Designing a minibinder against a phosphotransferase

Target sequence: MGNSYSERMEAINFTLNHDDGMTNNGLDEAEVILIGVSRCGKTPTSIYLAMQFGIKAANYPLIPEDFERGALPAALQKNIDKIFGLTIKPERLHSVRNERRPDSFYASLDNCRKEIEIAEGMMRNAGIPWADSTSRSIEELSALILQKIRQR

Starting binder sequence: DDDDDDDDDEEYDEWKAFIPRISDRSAIQMIARLAAVIIKLIIQIIKNAKNGHDEKKQERLEKKLKRLLKKLLRLIAAFLRNRREEERRRQ

Folding the sequences together gives this model.
Amino acid sequence: MGNSYSERMEAINFTLNHDDGMTNNGLDEAEVILIGVSRCGKTPTSIYLAMQFGIKAANYPLIPEDFERGALPAALQKNIDKIFGLTIKPERLHSVRNERRPDSFYASLDNCRKEIEIAEGMMRNAGIPWADSTSRSIEELSALILQKIRQR
Amino acid sequence: DDDDDDDDDEEYDEWKAFIPRISDRSAIQMIARLAAVIIKLIIQIIKNAKNGHDEKKQERLEKKLKRLLKKLLRLIAAFLRNRREEERRRQ
């Protein structure tokens, strides 16, 4: 993509500002909104897209309130056509989480399975496309996301 | 003093898990680009301080700088850790 340096820097700044979950401010400018459970690869993927392809990305971690409600916040529903999900095998999620919080409920395989089931269910019900990050490279994930952005 | 922040280091955990799946060239480019964003932010902070712009803007810029420095350090740490792991595996 022949983006100017200024446009690439704008996309990088946008992505870095929307990295930690936000209100609906600025989401209309996003080219993609990544969703997924905690530690599934959202931040490396969004930053890679911005830095290597100049994509304005936003990042929304699914939280317990979302799981209890069974639905995305209104601000995300407004931009549902821009949403792309990341999912991950529960065993891999367990491995990643367990490094930080060994033997915790948060990292337990049973909890990881439950979070993934609920997250995938929400994405399926909303018609949101997703990709499995378990064994894919960030380059491969980004290619899938870029393909989806182009189909819009 | 920053004990609260250690439990929320999700970003570092993701970088550790995913950095082996990013080429070295791409990782180095990302480090350089994040550093460039930080340098431009430092220049903005200096200019705002010299020109007497509002204190609220100065505070916002300085908070952003702290956050971005932390992001850069996480990315560098994950990258260096991965290179050490790769060296160990070659033994």
């Amino acid at each position: 993509m022949g983006n100017s340096y200024s446009e690439r820097m704008e996309a990088i700044n946008f992505t870095l500002n929307h990295d930690d979950g936000m209100t609906n401010n600025g989401l209309d400018e996003a080219e993609v909104i990544l969703i997924g459970v905690s530690r599934c690869g959202k931040t490396p993927t969004s930053i890679y897209l911005a830095m290597q392809f100049g994509i304005k990305a936003a990042n929304y971690p699914l939280i317990p309130e979302d799981f209890e409600r069974g639905a995305l916040p209104a601000a995300l529903q407004k931009n549902i056509d821009k949403i792309f999900g990341l999912t991950i095998k529960p065993e891999r999620l367990h491995s990643v989480r367990n490094e930080r919080r060994p033997d915790s409920f948060y990292a337990s395989l049973d909890n990881c399975r439950k979070e993934i089931e609920i997250a995938e269910g929400m994405m399926r019900n909303a018609g949101i496309p997703w990709a499995d990050s378990t064994s894919r490279s960030i380059e491969e994930l980004s290619a899938l996301i870029l393909q989806k952005i182009r189909q819009r | 003093d920053d004990d609260d922040d250690d439990d929320d280091d999700e970003e570092y955990d993701e970088w550790k898990a995913f950095i082996p799946r990013i080429s070295d060239r791409s990782a180095i480019q990302m480090i350089a680009r994040l550093a460039a964003v930080i340098i431009k932010l430092i220049i903005q902070i200096i200019k705002n301080a010299k020109n007497g712009h509002d204190e609220k803007k100065q505070e916002r810029l300085e908070k952003k700088l702290k956050r971005l420095l932390k992001k850069l350090l996480r990315l560098i740490a994950a990258f260096l850790r991965n290179r050490r792991e790769e060296e160990r595996r070659r033994q």

All structures and binding outcomes described here are computed predictions, not measurements.

1. Problem: Would the binder changes E10R and R21Q hurt its grip on the target? Solution: No, predicted binding holds steady. Binder position 10, in helix 1, loses hydrogen bonds to target S38 and R39 but still rests against R39. In the binder's loop, Q21 gives up arginine's hydrogen bonds to target S133 and T134 while keeping a backbone-to-backbone bond with I138. Neither original side chain seems essential. The starting design remains the incumbent.

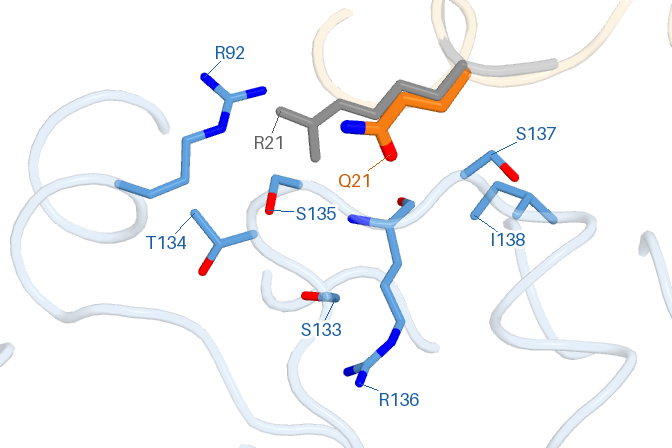
Binder change R21Q beside target R92 and S133 through I138, with the old side chain gray, the new one orange and target residues blue. In every panel, a dashed line is a polar contact in that particular model; the text follows the consensus of the predictions, so the two can differ.

2. Problem: With D7S and S26G, is binding tightened or loosened? Solution: Neither, by the look of the prediction. In binder helix 1, S7 makes a backbone hydrogen bond to target R100. In helix 2, binder S26 only grazes target Y48, Q52 and E139, so glycine probably has little to take away. Neither change is kept.

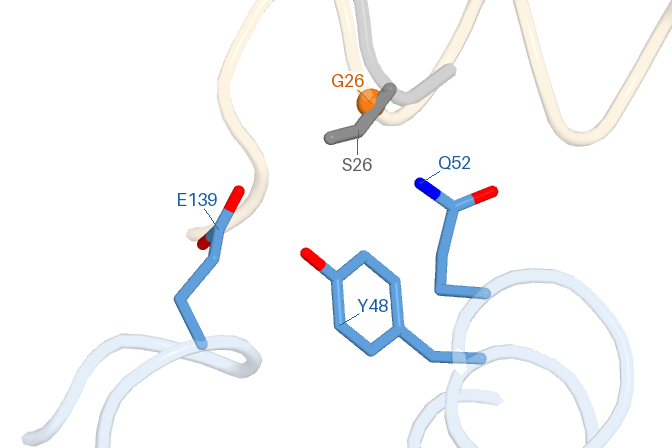
Binder change S26G near target Y48, Q52 and E139.

3. Problem: Is binding gained or reduced with E10A and R67H? Solution: Neither; it is predicted to be about the same. Binder A10 cannot supply glutamate's hydrogen bonds to target S38 and R39, though it still touches R39. In helix 3, binder H67 loses arginine's bond to the backbone of target L16. These bonds appear dispensable, perhaps because water can replace them. The incumbent stands.

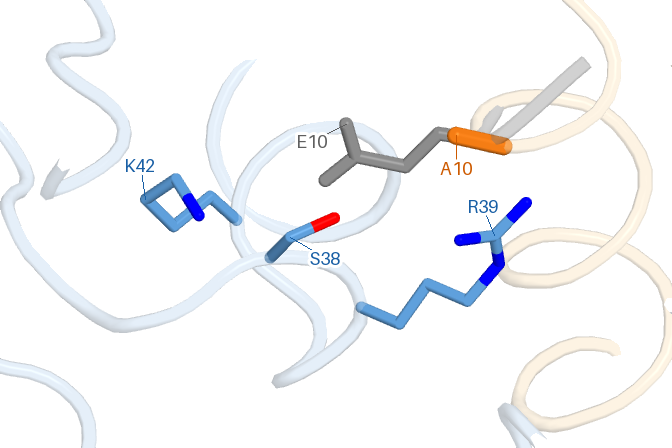
Binder change E10A near target S38, R39 and K42.

4. Problem: Are W15F and K16Y a good idea or a bad idea for binding? Solution: A bad idea; predicted binding drops sharply. In helix 1, binder F15 keeps tryptophan's contacts with target P44 and I47 and adds T43. Binder Y16 loses lysine's salt bridge to target E99 and finds no lasting partner. The missing charge, the smaller ring at position 15, or both could be responsible. Both changes are dropped.

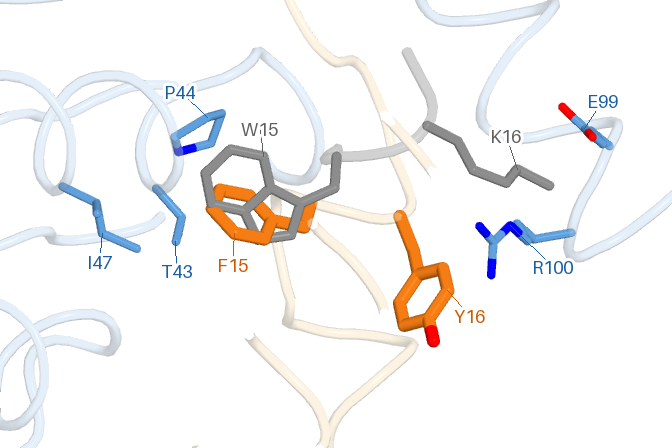
Binder changes W15F and K16Y with target T43, P44, I47, E99 and R100.

5. Problem: Do Y12I and D13F weaken or strengthen this binder's grip? Solution: They are predicted to weaken it greatly. In helix 1, binder D13 forms salt bridges with target R39 and R100, whereas F13 merely brushes E99. Binder position 12 loses its faint contact with target R100, and nearby binder E10, E11 and E14 also lose contacts. This stretch of helix may be seated less well, but neither change can be blamed alone. The incumbent stays.

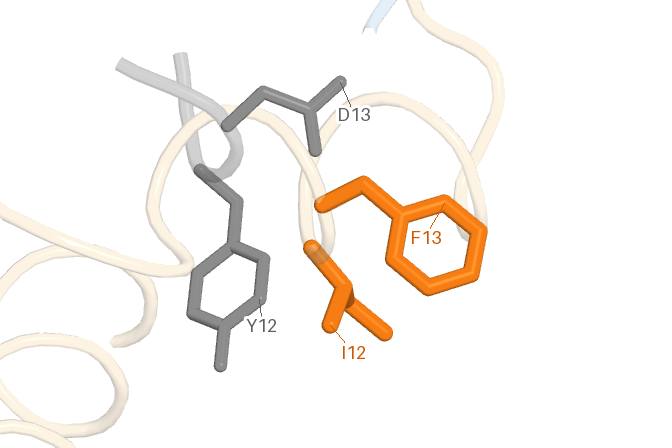
Binder changes D13F and Y12I, with the old binder overlaid on the new pose and no target residue near enough to draw.

6. Problem: Would swapping the incumbent for the candidate with R33W and K40D improve binding? Solution: Yes, a predicted improvement. In helix 2, binder R33 sits near the like charge of target R8. W33 keeps the contacts with target I12 and M51, including a hydrogen bond to the M51 backbone, loses the bond to Q52, and spreads across Y5, R8 and M9. A broad, neutral ring plausibly suits this largely nonpolar patch. Binder D40 still touches target M9 but loses lysine's bond to Y5. The contacts point to W33, although its effect is not isolated. This candidate becomes the incumbent, carrying both changes forward.

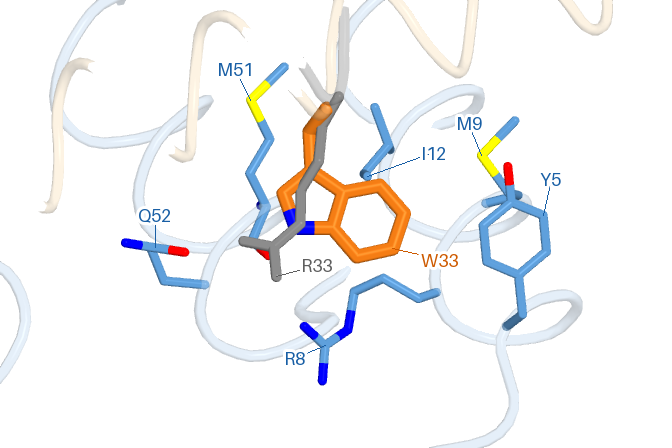
Binder change R33W among target Y5, R8, M9, I12, M51 and Q52.

7. Problem: Would D6E and D7H hurt the binder's grip? Solution: No, binding is expected to hold steady. Neither aspartate, early in binder helix 1, has a lasting target contact in the incumbent. Binder E6 only skims target R100 and R101, and H7 engages nothing, which probably explains the flat result. The incumbent is retained.

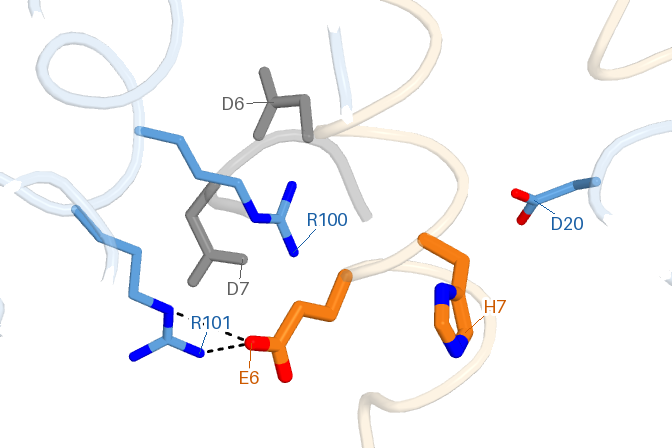
Binder changes D6E and D7H with target D20, R100 and R101, the old binder overlaid on the new pose.

8. Problem: With E14R and L68K, is binding tightened or loosened? Solution: Loosened, according to the prediction. Binder E14, in helix 1, hydrogen bonds to the backbone of target G41 and K42. R14 loses those bonds and brings a positive charge close to target R39, a likely source of repulsion. In helix 3, binder K68 touches target L16 as leucine does, though a charge beside that nonpolar residue may also carry a cost. Neither change is kept.

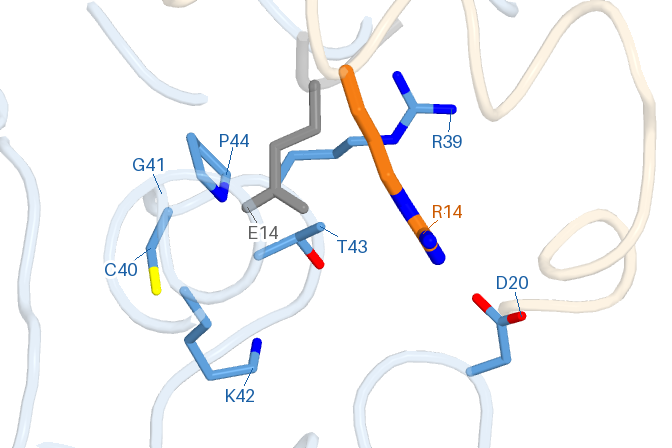
Binder change E14R with target D20 and R39 through P44.

9. Problem: Is binding gained or reduced with F18W and W33L? Solution: Predicted binding is reduced. Binder L33 reaches only target M51, giving up Y5, R8, M9, I12 and the hydrogen bond to the M51 backbone. In helix 1, binder W18 stays against target C40, G41, P44 and S133 but trades I138 for I88, while binder E14 loses its bonds to the target backbone. Poorer coverage at position 33 is a plausible cause, though extra bulk at 18 may contribute. The incumbent stands.

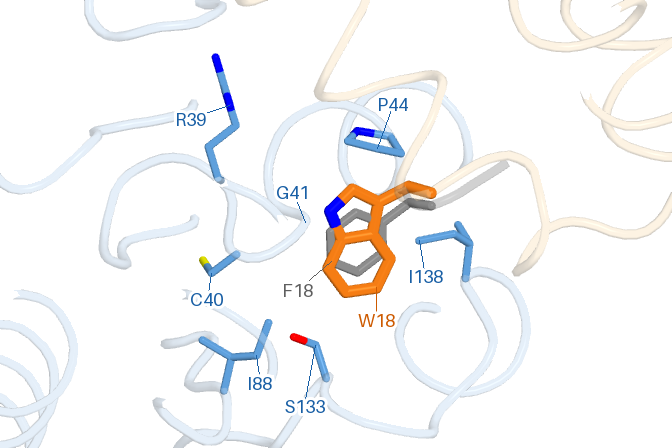
Binder change F18W among target C40, G41, P44, I88, S133 and I138.

10. Problem: Are E14R and A36Y a good idea or a bad idea for binding? Solution: A bad idea; computed binding drops. In helix 2, binder Y36 lies against target Y5 and M9, which alanine hardly reaches. Binder R14, however, again sits near target R39 and forfeits glutamate's hydrogen bonds. Two setbacks sharing E14R suggest that a positive charge is unwelcome here, although neither tests it alone. Both changes are discarded.

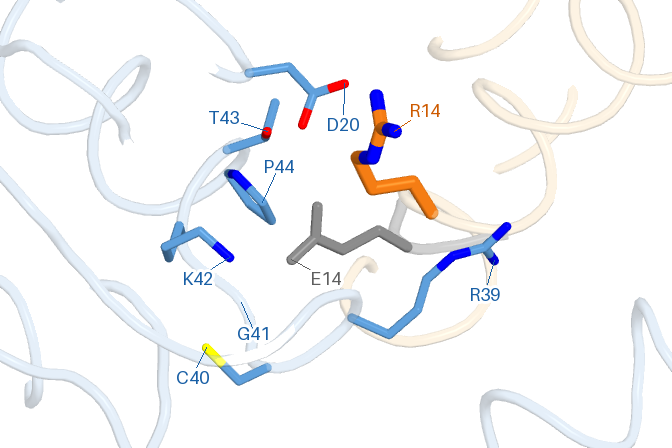
Binder change E14R beside target R39, G41, K42, T43 and P44.

11. Problem: Do W15V and S23K weaken or strengthen the grip on the target? Solution: They weaken the modelled grip severely. Binder W15 leans on target T43 and P44, and the much smaller valine makes no stable contact. In the loop, binder K23 keeps a backbone hydrogen bond to target E139 but loses serine's side-chain bond, touching E139 without forming a salt bridge. Losing either the ring or the hydroxyl could account for the fall. The incumbent stays.

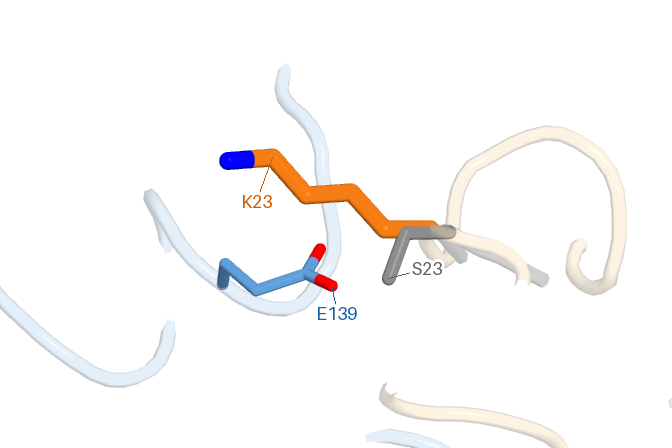
Binder change S23K beside target E139.

12. Problem: Would swapping the incumbent for the candidate with E10R and D13S improve binding? Solution: No, the prediction is a sideways move. Binder R10 approaches the like charge of target R39 but gains a backbone hydrogen bond to it. Binder S13 replaces aspartate's salt bridges to target R39 and R100 with a hydrogen bond to R39. Those bridges seem expendable, so their loss alone is unlikely to explain candidate 5. Neither change is adopted.

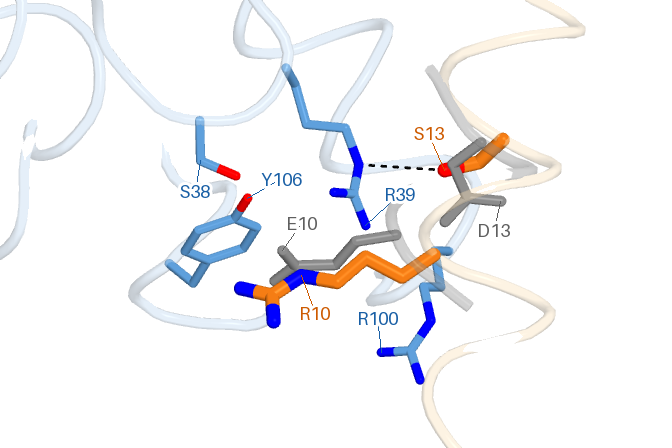
Binder changes E10R and D13S with target S38, R39, R100 and Y106.

13. Problem: Would R67K and R81K hurt the binder's grip? Solution: No, modelled binding stays level. Both changes keep a positive charge in helix 3. Binder position 67 loses its hydrogen bond to target L16 and its contact with M22, and binder position 81 loses a salt bridge to target E99. These interactions apparently add little. The incumbent is unchanged.

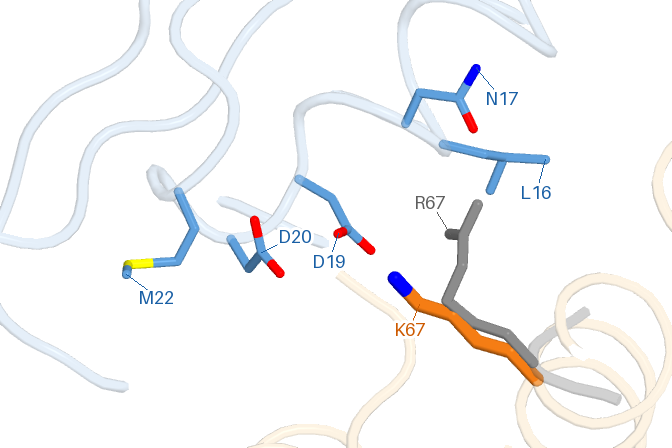
Binder change R67K near target L16, N17, D19, D20 and M22.

14. Problem: With D13Y and F18Y, is binding tightened or loosened? Solution: Tightened, by the look of the prediction. Binder Y18 keeps its ring against target C40, G41 and P44, lets go of S133 and I138, and gains hydrogen bonds to the backbone of R39, C40 and G41. Binder E14 loses its own bonds to that target loop, suggesting that the tyrosine hydroxyl takes over the role. Binder Y13 exchanges aspartate's salt bridges for close contact with target E99 and R100. Either tyrosine, or both, may supply the gain, and both pass into the new incumbent.

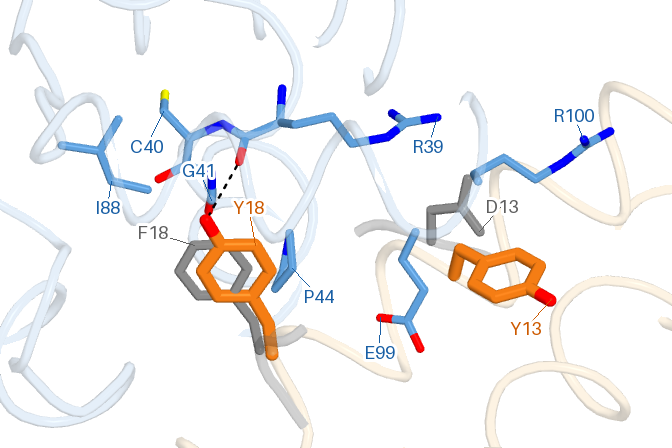
Binder changes F18Y and D13Y with target R39, C40, G41, P44, E99 and R100.

15. Problem: Is binding gained or reduced with D1N and D6E? Solution: Neither; predicted binding is essentially unchanged. Binder position 1, at the tip of the chain, has no lasting target contact either way. Binder position 6 trades the salt bridge it now makes with target R100 for a backbone hydrogen bond to the same residue, seemingly an even exchange. Neither change is kept.

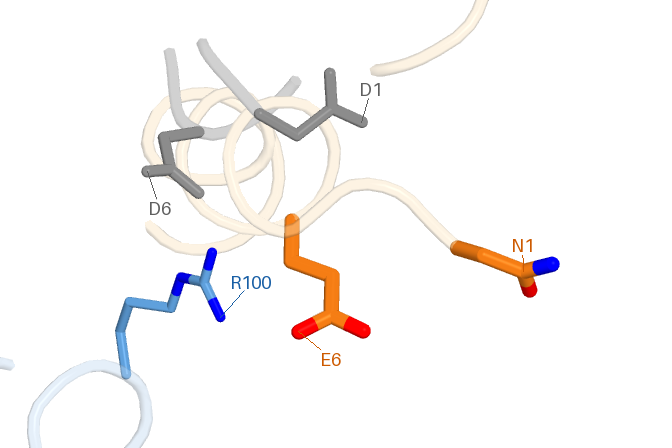
Binder changes D6E and D1N with target R100, the old binder overlaid on the new pose.

The best design overall is candidate 14, which carries D13Y, F18Y, R33W and K40D. It is predicted to bind better than the starting design, and its interface is modelled with confidence.

Final binder sequence: DDDDDDDDDEEYYEWKAYIPRISDRSAIQMIAWLAAVIIDLIIQIIKNAKNGHDEKKQERLEKKLKRLLKKLLRLIAAFLRNRREEERRRQ

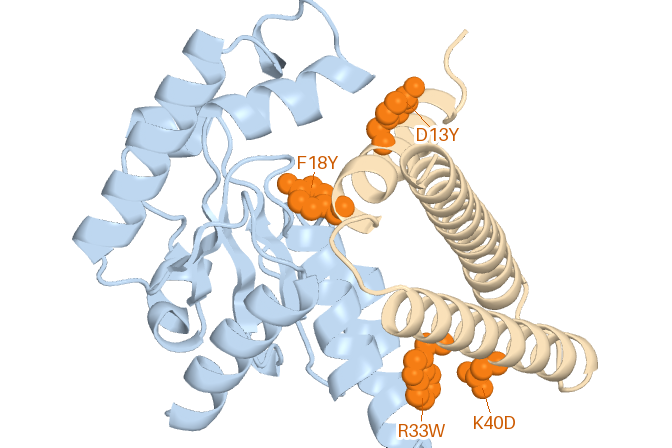
The whole final complex, with the target pale blue, the binder pale orange and side chains that differ from the start as orange spheres.

The predictions favor aromatic side chains at two parts of this target. At the patch around target Y5, M9, I12 and M51, they favor a broad tryptophan at binder position 33, flanked by the binder's nonpolar M30, L34 and V37, which no candidate varies. At the target loop from R39 to G41, they favor tyrosine at binder position 18, a ring that can also hydrogen bond to backbone. Each arrives with a partner that may share the credit: binder D40 with W33, and binder Y13, lying against target E99 and R100, with Y18.

The predictions also favor keeping the binder's acidic E14 near target R39, its large W15 over target P44, its positive K16 opposite target E99 and its small, polar S23 at target E139, all inferred from paired changes. The binder's loop holds target I138 partly through the backbone of position 21. Binder positions 1, 6, 7, 10, 21, 26, 67 and 81 tolerate the replacements tried.

On the same paired evidence, the binder changes to avoid are arginine at 14, smaller side chains at 15 or 33, tyrosine at 16, tryptophan at 18, lysine at 23, and Y12I together with D13F.